# Reading a minibinder's interface with a Tat pathway signal sequence domain protein

The starting design is a 69-residue minibinder modelled against a Tat pathway signal sequence domain protein from Marvinbryantia formatexigens DSM 14469. It sits by pairing strands with the target: its first strand and the following loop run along target residues 173 to 177, and its second strand along target residues 58 to 62. All structures and outcomes here are computer predictions, not measurements.

Target sequence: MREWKKAGTAVLAAAALLTGSLPSAVSAGNISETEVPARTQIGVQAQYRESAAPETVYLVDVKWGEMQFTYTAAGVSVWNPATHAYEVKEESRWSGTGNTITVENHSNAEVTAVLSFEAAEGYSLTGTFDKAELRLPTAEGTDPDAPPTATTAFMLGGTLEAEADSFHTVGKITVAVK

Starting binder: QSFIAFDVGDNANVLKIRILKIGNKTLFIPIYKNKNGKIRYVIFPESSFKDGKFTKEALEKLKKLAKEQ

In silico complex, binder last:
């Protein structure tokens, strides 16, 4: 633990350094070689030079909710007093809480987050995102307390066979930032 | 140009992950809640990721840290 913290701190401090050529004026005397007057003129030359592009620094925060989902099996019957019959009310459904992922971009470059879901071994579940790709513009020129931010929602699909009524891991979400 | 992936899976005590990349160096900084509810962080070097996920050692470290004061 201590060694990892020390190494990380040193890298963060070094990361604050920007490298690049400073603008420079070329100072060279232009000689008018042939004139000898009381009012000798000296040409003054200047050059515009653009500095090197600043180093890219990526700083991206990824946060997520509890990612807890409930599967309600089909077959719930509802009594209809108008017909004196049971009617099947609903198909199977998923519901979820804490089912969002939020990405903040504090980088001086655009980033793209790509999200995917993989069901755990033994499950034939699907996962969908309302946005599976989040493009976040550079944080340059933004308030540090209000960086470029994007949010997506995730939902499970497919069917879950009867098992213990408890939350347990059925898959994983991968967030790839590039 | 960089591709960084991580699994959200078994990090239940982690509130968010901060990813810092400068040049060829990448750091992963989980922010987690400890046993007493205090917000803490740990800095993992790039070697704590292999094949797009935390190593077993890094995950065990996170679990221990979440149980400490």
């Amino acid at each position: 633990m201590r060694e990892w913290k020390k190494a990380g701190t040193a890298v963060l401090a070094a990361a604050a350094l920007l490298t690049g050529s400073l603008p420079s004026a070329v100072s060279a005397g232009n000689i008018s070689e042939t004139e000898v007057p009381a009012r000798t003129q000296i040409g003054v030359q200047a050059q515009y030079r653009e500095s090197a592009a600043p180093e890219t620094v990526y700083l991206v925060d990824v946060k997520w909710g509890e990612m807890q989902f409930t599967y309600t099996a089909a077959g719930v019957s509802v009594w209809n007093p108008a017909t004196h019959a049971y009617e099947v009310k609903e198909e199977s459904r998923w519901s979820g809480t804490g089912n969002t992922i939020t990405v903040e971009n504090h980088s001086n470059a655009e980033v793209t987050a790509v999200l995917s879901f993989e069901a755990a071994e033994g499950y034939s579940l699907t996962g969908t995102f309302d946005k599976a790709e989040l493009r976040l513009p550079t944080a340059e020129g933004t308030d540090p307390d209000a960086p470029p931010t994007a949010t997506t929602a995730f939902m499970l699909g497919g069917t879950l066979e009867a098992e213990a009524d408890s939350f347990h891991t059925v898959g994983k979400i991968t967030v790839a930032v590039k | 140009q960089s591709f960084i992936a991580f699994d959200v899976g078994d990090n239940a005590n982690v509130l968010k992950i901060r990813i810092l990349k400068i040049g060829n160096k990448t750091l992963f900084i989980p922010i987690y809640k400890n046993k007493n509810g205090k917000i803490r962080y740990v800095i993992f070097p790039e070697s704590s990721f292999k094949d797009g996920k935390f190593t077993k050692e890094a995950l065990e470290k996170l679990k221990k840290l979440a149980k400490e004061q």

Substitutions are always in the binder, and target residues are labelled as such. Each variant is built on and compared with the incumbent, the best design so far.

## The binder's second strand

Q: R18 forms a salt bridge with target D61 and rests against target L59, I22 touches target V57, and helix residue L65 has no lasting contact. What does R18K/I22D/L65F do?

A: It is predicted to be severely damaging. The model cannot place the binder reliably, so there are no new contacts to read. Lysine keeps the charge but lacks arginine's reach and forked tip, though either companion substitution could also be responsible.

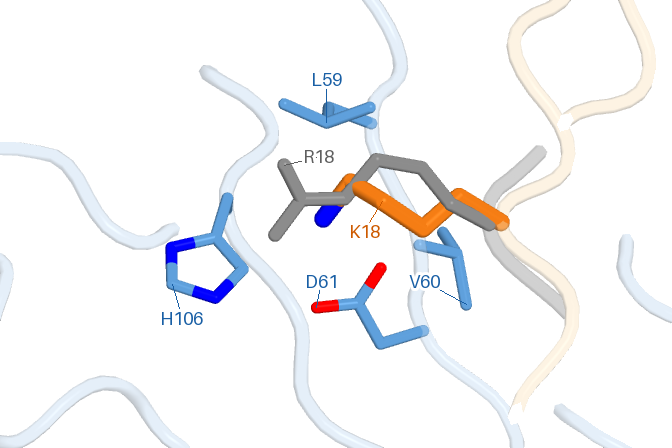
R18K laid onto the earlier pose near target L59 and D61, with the old side chain gray, the new one orange and target residues blue. Throughout, dashed lines are the polar contacts of just the one model drawn; the description keeps to bonds found in a majority of the models.

Q: K16 bridges to target D61 and lies against target K63, while P45 and S48 make no regular contact. How does K16E/P45Y/S48W fare?

A: It is predicted to be tolerated, and the incumbent stays. E16 puts like charge near target D61, but the pose shifts and V14 and L15 gain backbone hydrogen bonds to target W64. Those bonds may compensate, or the bridge may be worth little.

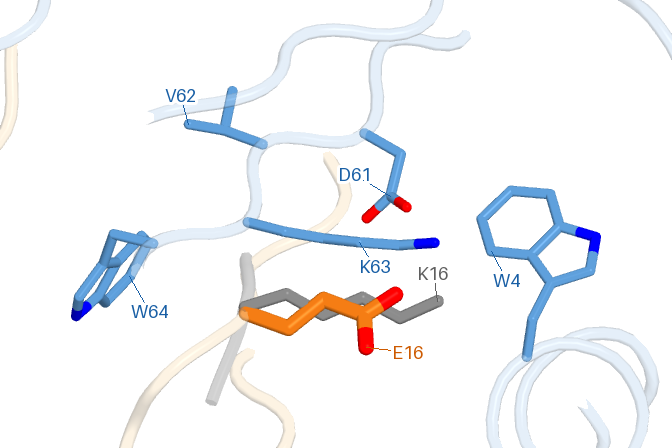
K16E near target D61 and K63, with the old binder laid onto the new pose.

Q: L20 rests on target L59, and K61 in the binder's helix has no settled partner. What follows from L20K/K61Q?

A: Predicted affinity is lower. The binder takes a different pose, in which K20 only grazes target Y58 and L59. A charged side chain is probably a poor replacement in this nonpolar contact.

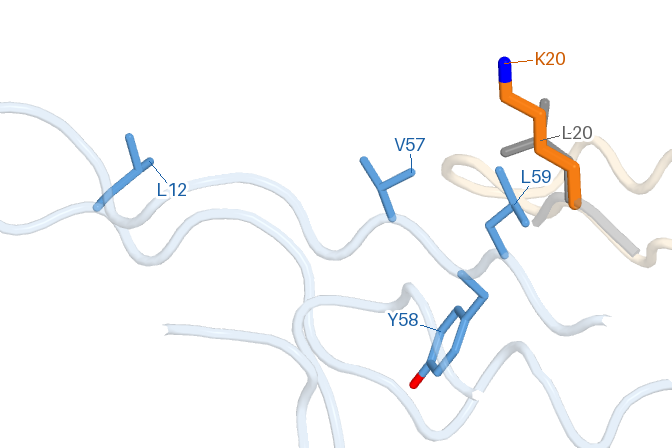
L20K beside target Y58 and L59.

Q: Take the same leucine, against target L59, together with I43, which makes no regular contact. What about L20F/I43Y?

A: The score is essentially unchanged, so the incumbent remains. In a shifted pose, F20 meets target V57 and Y43 brushes target V11, while the first strand loses backbone bonds to target V175 and V177. Position 20 appears to accept another hydrophobic residue.

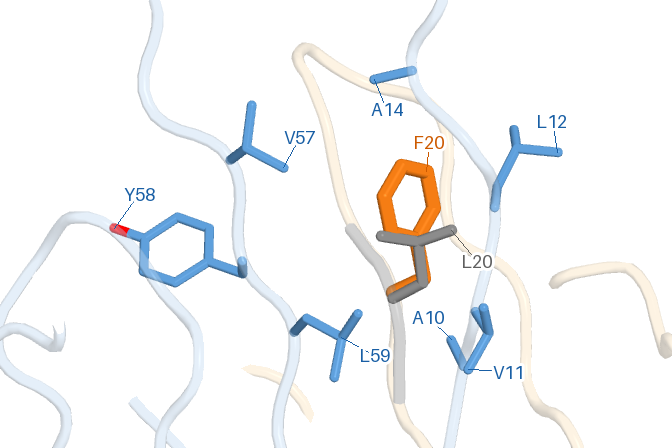
L20F with target V57 and L59.

Q: I17 bonds through its backbone to target V62 and leans on target W64, and I22 touches target V57. Where does I17N/I22W land?

A: It is inferior by the score. N17 keeps both contacts and W22 adds a hydrogen bond to target E55, but the pose moves and F6 loses target V62 and V175. A polar asparagine may loosen the hydrophobic cluster around target W64.

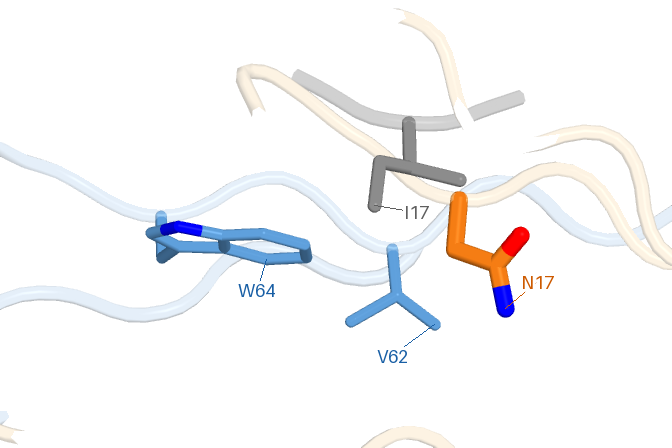
I17N next to target V62 and W64.

Q: R18 engages target L59 and D61, whereas F44 and S48 have no lasting partners. What comes of R18F/F44V/S48W?

A: Predicted affinity is far lower, and no dependable pose emerges. S48W was tolerated in an earlier combination, which directs suspicion toward the lost arginine or toward F44V, which could weaken the binder's own fold.

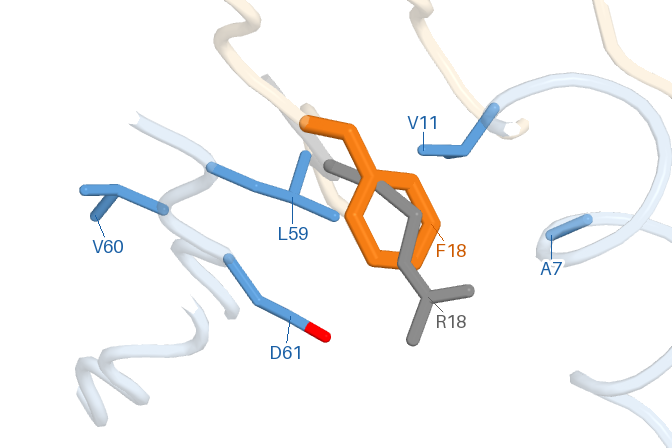
R18F near target L59 and D61.

Q: S2 skims target V177 and K178, K21 touches target Y58 and bonds to its backbone, and K61 has no regular contact. How does S2D/K21W/K61L compare?

A: It is computed to be neutral and is not kept. The pose shifts, and W21 retains its hold on target Y58 while reaching target V60, V177 and K178. D2 and L61 add nothing new. More contact does not automatically improve the prediction.

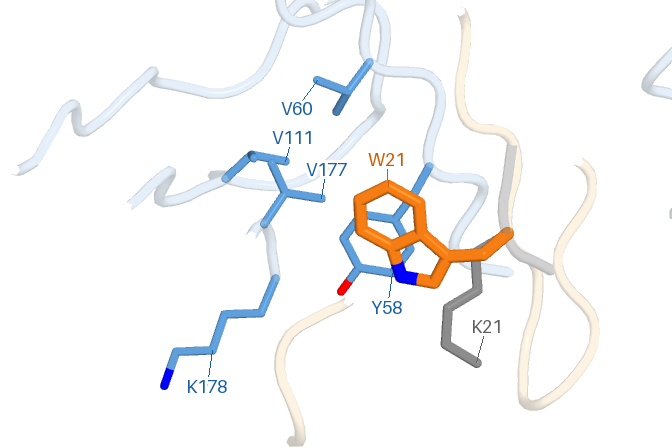
K21W among target Y58, V60, V177 and K178, with the old binder laid onto the new pose.

## Around target W64 and along the paired strands

Q: V8 touches target W64 and I173, with a backbone bond to the latter, and L15 lightly meets target K63 and W64. What does V8I/L15I do?

A: It is predicted to be advantageous and becomes the incumbent. I8 keeps valine's contacts and also reaches target I101 and V175, while I15 makes a backbone bond to target W64. The extra carbon plausibly fills a hydrophobic hollow, and a beta-branched residue at 15 suits strand pairing. Either may supply the gain.

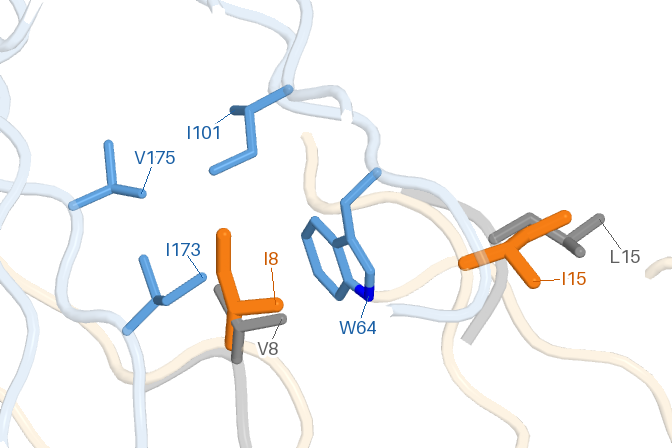
V8I and L15I with target W64, I101, I173 and V175.

Q: G9 just brushes target W64, and I19 makes a backbone bond to target V60. What happens with G9R/I19G?

A: The pair is computed to be unfavorable. G19 retains the bond, but R9 brings positive charge near target K172, D7 loses its links to target K172 and T174, and F6 loses target W64. Repulsion may contribute, as may the loss of isoleucine's support for the strand.

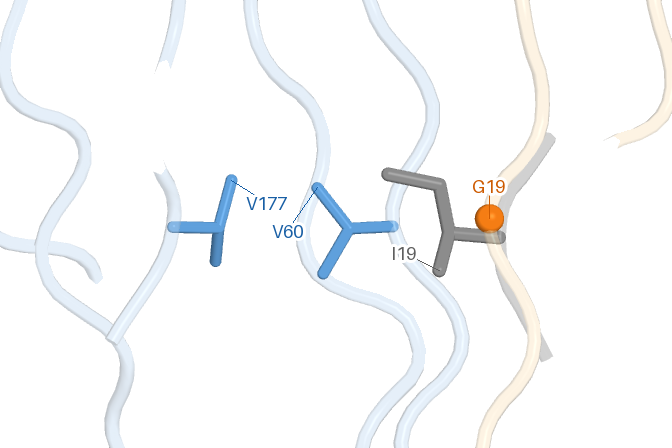
I19G near target V60 and V177.

Q: R18 meets target L59 and D61, and K21 pairs with target Y58. How does R18W/K21L turn out?

A: It is far inferior by the score, with no trustworthy placement. Lysine, phenylalanine and tryptophan at 18 have now all appeared in variants that lose the pose. None was tested alone, but the pattern suggests a need for arginine itself, beyond charge or bulk.

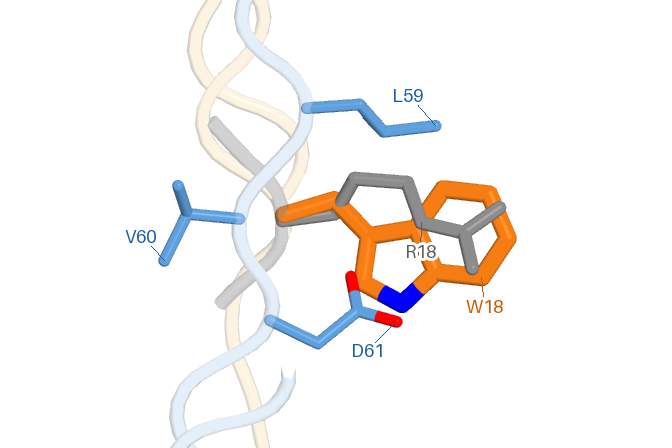
R18W laid onto the earlier pose beside target L59 and D61.

Q: I15 bonds to the backbone of target W64, and K16 contacts target K63 and bridges to target D61. What about I15W/K16D?

A: This one is predicted to be damaging. W15 keeps the backbone bond, while D16 touches only target K63. Since glutamate at 16 was tolerated, the missing bridge is an incomplete explanation. Aspartate's poor fit to strands, or tryptophan's bulk, may matter more.

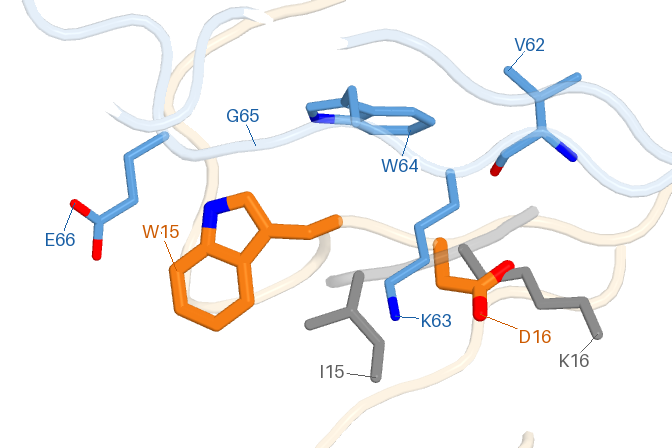
K16D and I15W near target K63 and W64, with the old binder laid onto the new pose.

## The edges of the interface and beyond

Q: S2 skims target V177 and K178, K16 still meets target D61 and K63, and Y41 on the fourth strand has no regular partner. What does S2P/K16A/Y41E bring?

A: Predicted affinity is higher, and all three substitutions carry forward. P2 touches target A176, A16 lies against target W4 and K63, and E41 meets target A7. Target W4 and A7 belong to the N-terminal helical region, which a small alanine may allow closer. The credit cannot be divided, but the salt bridge from 16 is evidently dispensable.

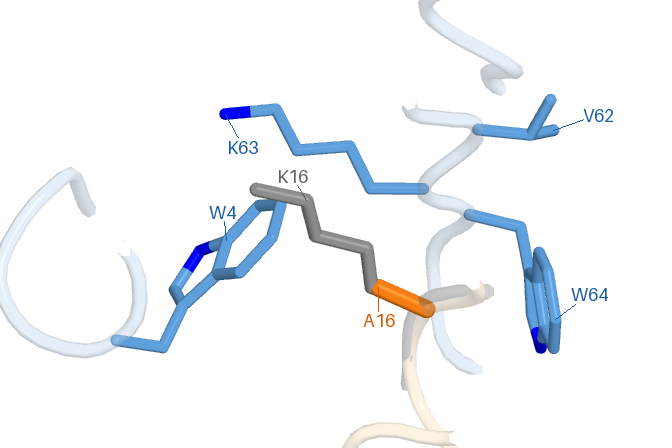
K16A beside target W4 and K63, with the old binder laid onto the new pose.

Q: I8 nestles among target W64, I101, I173 and V175, and I22 now touches target L18, T19, E55 and V57. How does I8P/I22Q fare?

A: It is inferior by the score. P8 retains only target W64, and proline has no amide hydrogen to donate, which may explain the lost backbone bond to target I173. Q22 hydrogen-bonds to target E55 but gives up target L18 and T19. Both positions shed nonpolar contact, a likely cost.

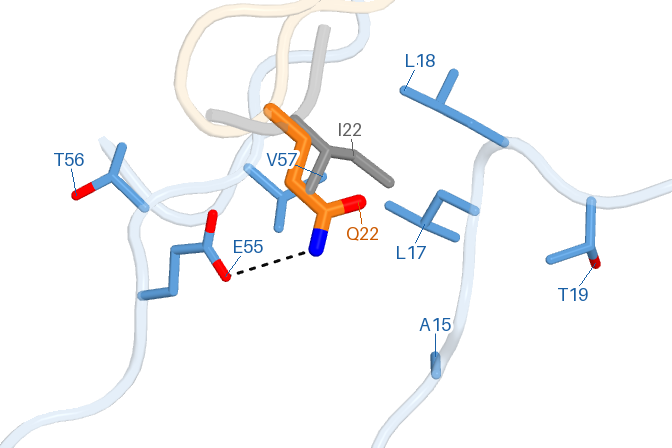
I22Q near target L18, T19, E55 and V57.

Q: Neither loop residue F49 nor helix residue K67 has a lasting contact with the target. What does F49I/K67E do?

A: It is computed to be favorable and becomes the incumbent. Neither new residue engages the target, so the contacts do not explain the gain. An effect on the binder's fold or overall charge is conceivable.

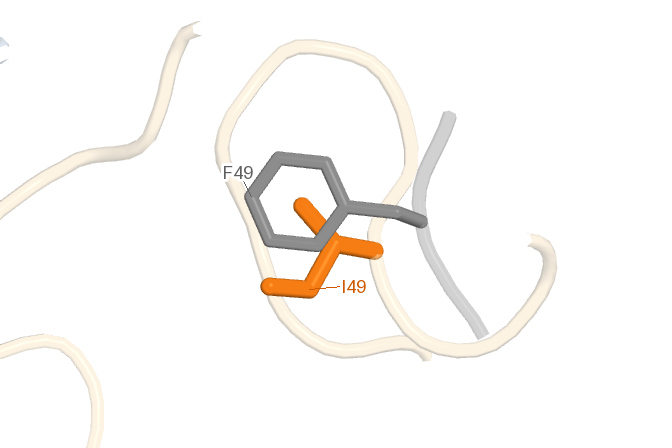
F49I, with no target residue close enough to draw.

## The first strand and the helix-facing surface

Q: F6 lies against target V62, W64 and V175, I8 against target W64, I101, I173 and V175, and K25 against target L18. What is the result of F6H/I8V/K25I?

A: Predicted affinity drops. Backbone bonds at 6 and 8 survive, but H6 keeps only target W64 among its side-chain partners, and V8 no longer reaches target I101 or V175. I25 leaves the target, and L20 loses target A14 and L18. Thinner hydrophobic packing at both sites is the probable cause.

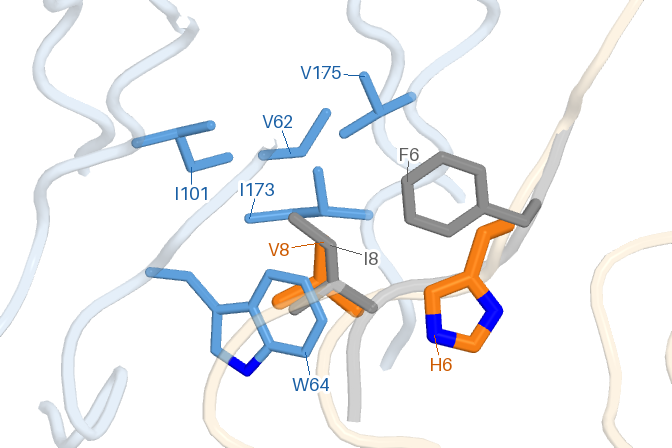
I8V and F6H with target V62, W64, I101, I173 and V175.

Q: I8 has those same four partners, and A16 sits against target W4 and K63. How does I8L/A16F compare?

A: The combination is computed to be unfavorable. L8 preserves all of isoleucine's partners, whereas F16 trades target W4 for target D61, and I31 also loses target W4. The ring may crowd the target helix, although leucine's different shape cannot be excluded.

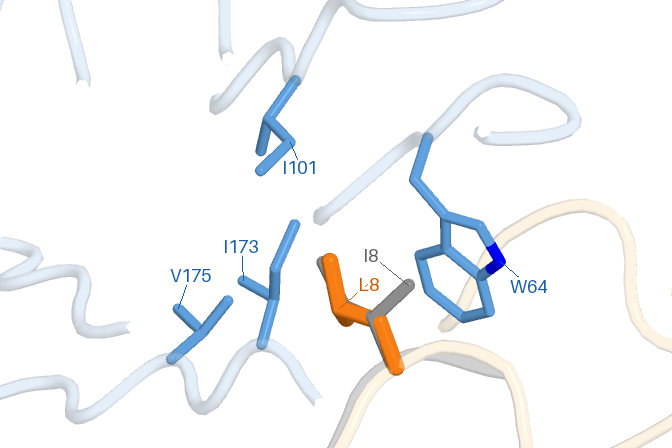
I8L among target W64, I101, I173 and V175.

Q: I29 touches target A10 and V11, while E41 touches target A7 and A10 and bonds to the backbone of target G8 and A10. What about I29M/E41D?

A: It is predicted to be tolerated, without displacing the incumbent. M29 only grazes target A14, the shorter D41 loses the hydrogen bonds and just brushes target A7, and I43 loses target A10. These helix contacts seem to contribute little.

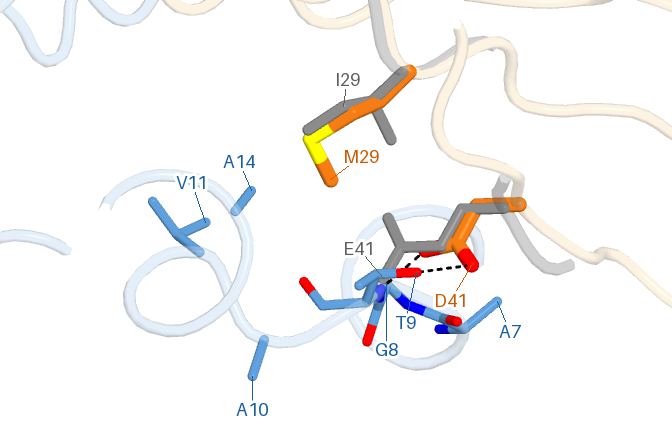
E41D and I29M near target A7, G8, A10, V11 and A14.

Q: D7 bridges to target K172 and hydrogen-bonds to target T174, I8 fills the hollow by target W64, and I19 pairs with target V60. What does D7K/I8V/I19K do?

A: It is predicted to be heavily damaging. K7 still touches target K172 but forms neither polar link, V8 loses target I101 and V175, and K19 keeps its backbone bond. Valine served at 8 in the starting design, so the charge reversal at 7 or the charge introduced at 19 probably adds to the loss.

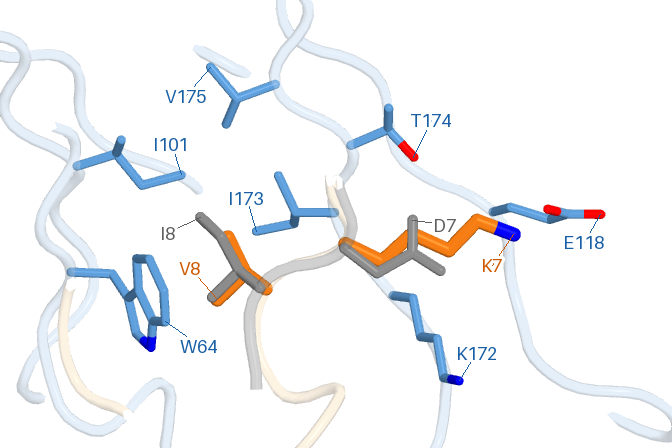
I8V and D7K with target W64, I101, K172, I173 and T174.

## The whole interface

The best design carries S2P/V8I/L15I/K16A/Y41E/F49I/K67E. It is far superior to the start by the score, and its interface is predicted with confidence.

Final binder: QPFIAFDIGDNANVIAIRILKIGNKTLFIPIYKNKNGKIREVIFPESSIKDGKFTKEALEKLKKLAEEQ

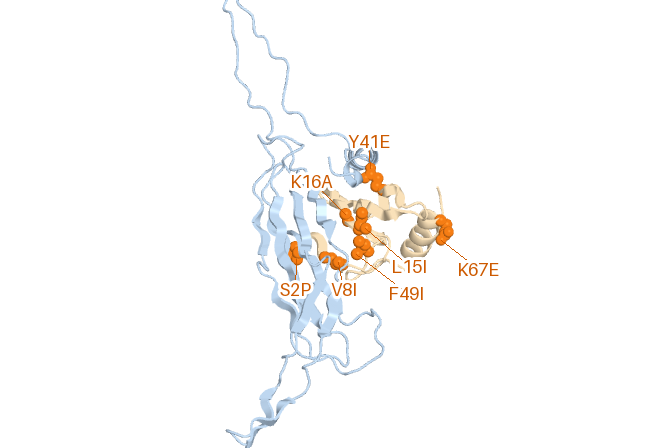
The final complex, with the target pale blue, the binder pale orange and side chains that differ from the start as orange spheres.

The predictions favor a binder that pairs with both target strand edges, through the backbones of F3, I4, F6 and I8 on one side and I15, I17, I19 and K21 on the other. Around target W64 they favor hydrophobic side chains at 6, 8 and 17, with isoleucine at 8 reaching target I101 and V175. The favored charges are arginine at 18, facing target D61, and aspartate at 7, facing target K172.

Against the target's N-terminal helix, the preferred design has a small residue at 16 and nonpolar ones at 20 and 22, with apparent latitude at 29 and 41. Because substitutions came in groups, each preference is an inference. The predictions argue against replacing R18 or I19, putting proline at 8, adding positive charge near target K172, and trading hydrophobic contacts for polar ones, even when a hydrogen bond is gained.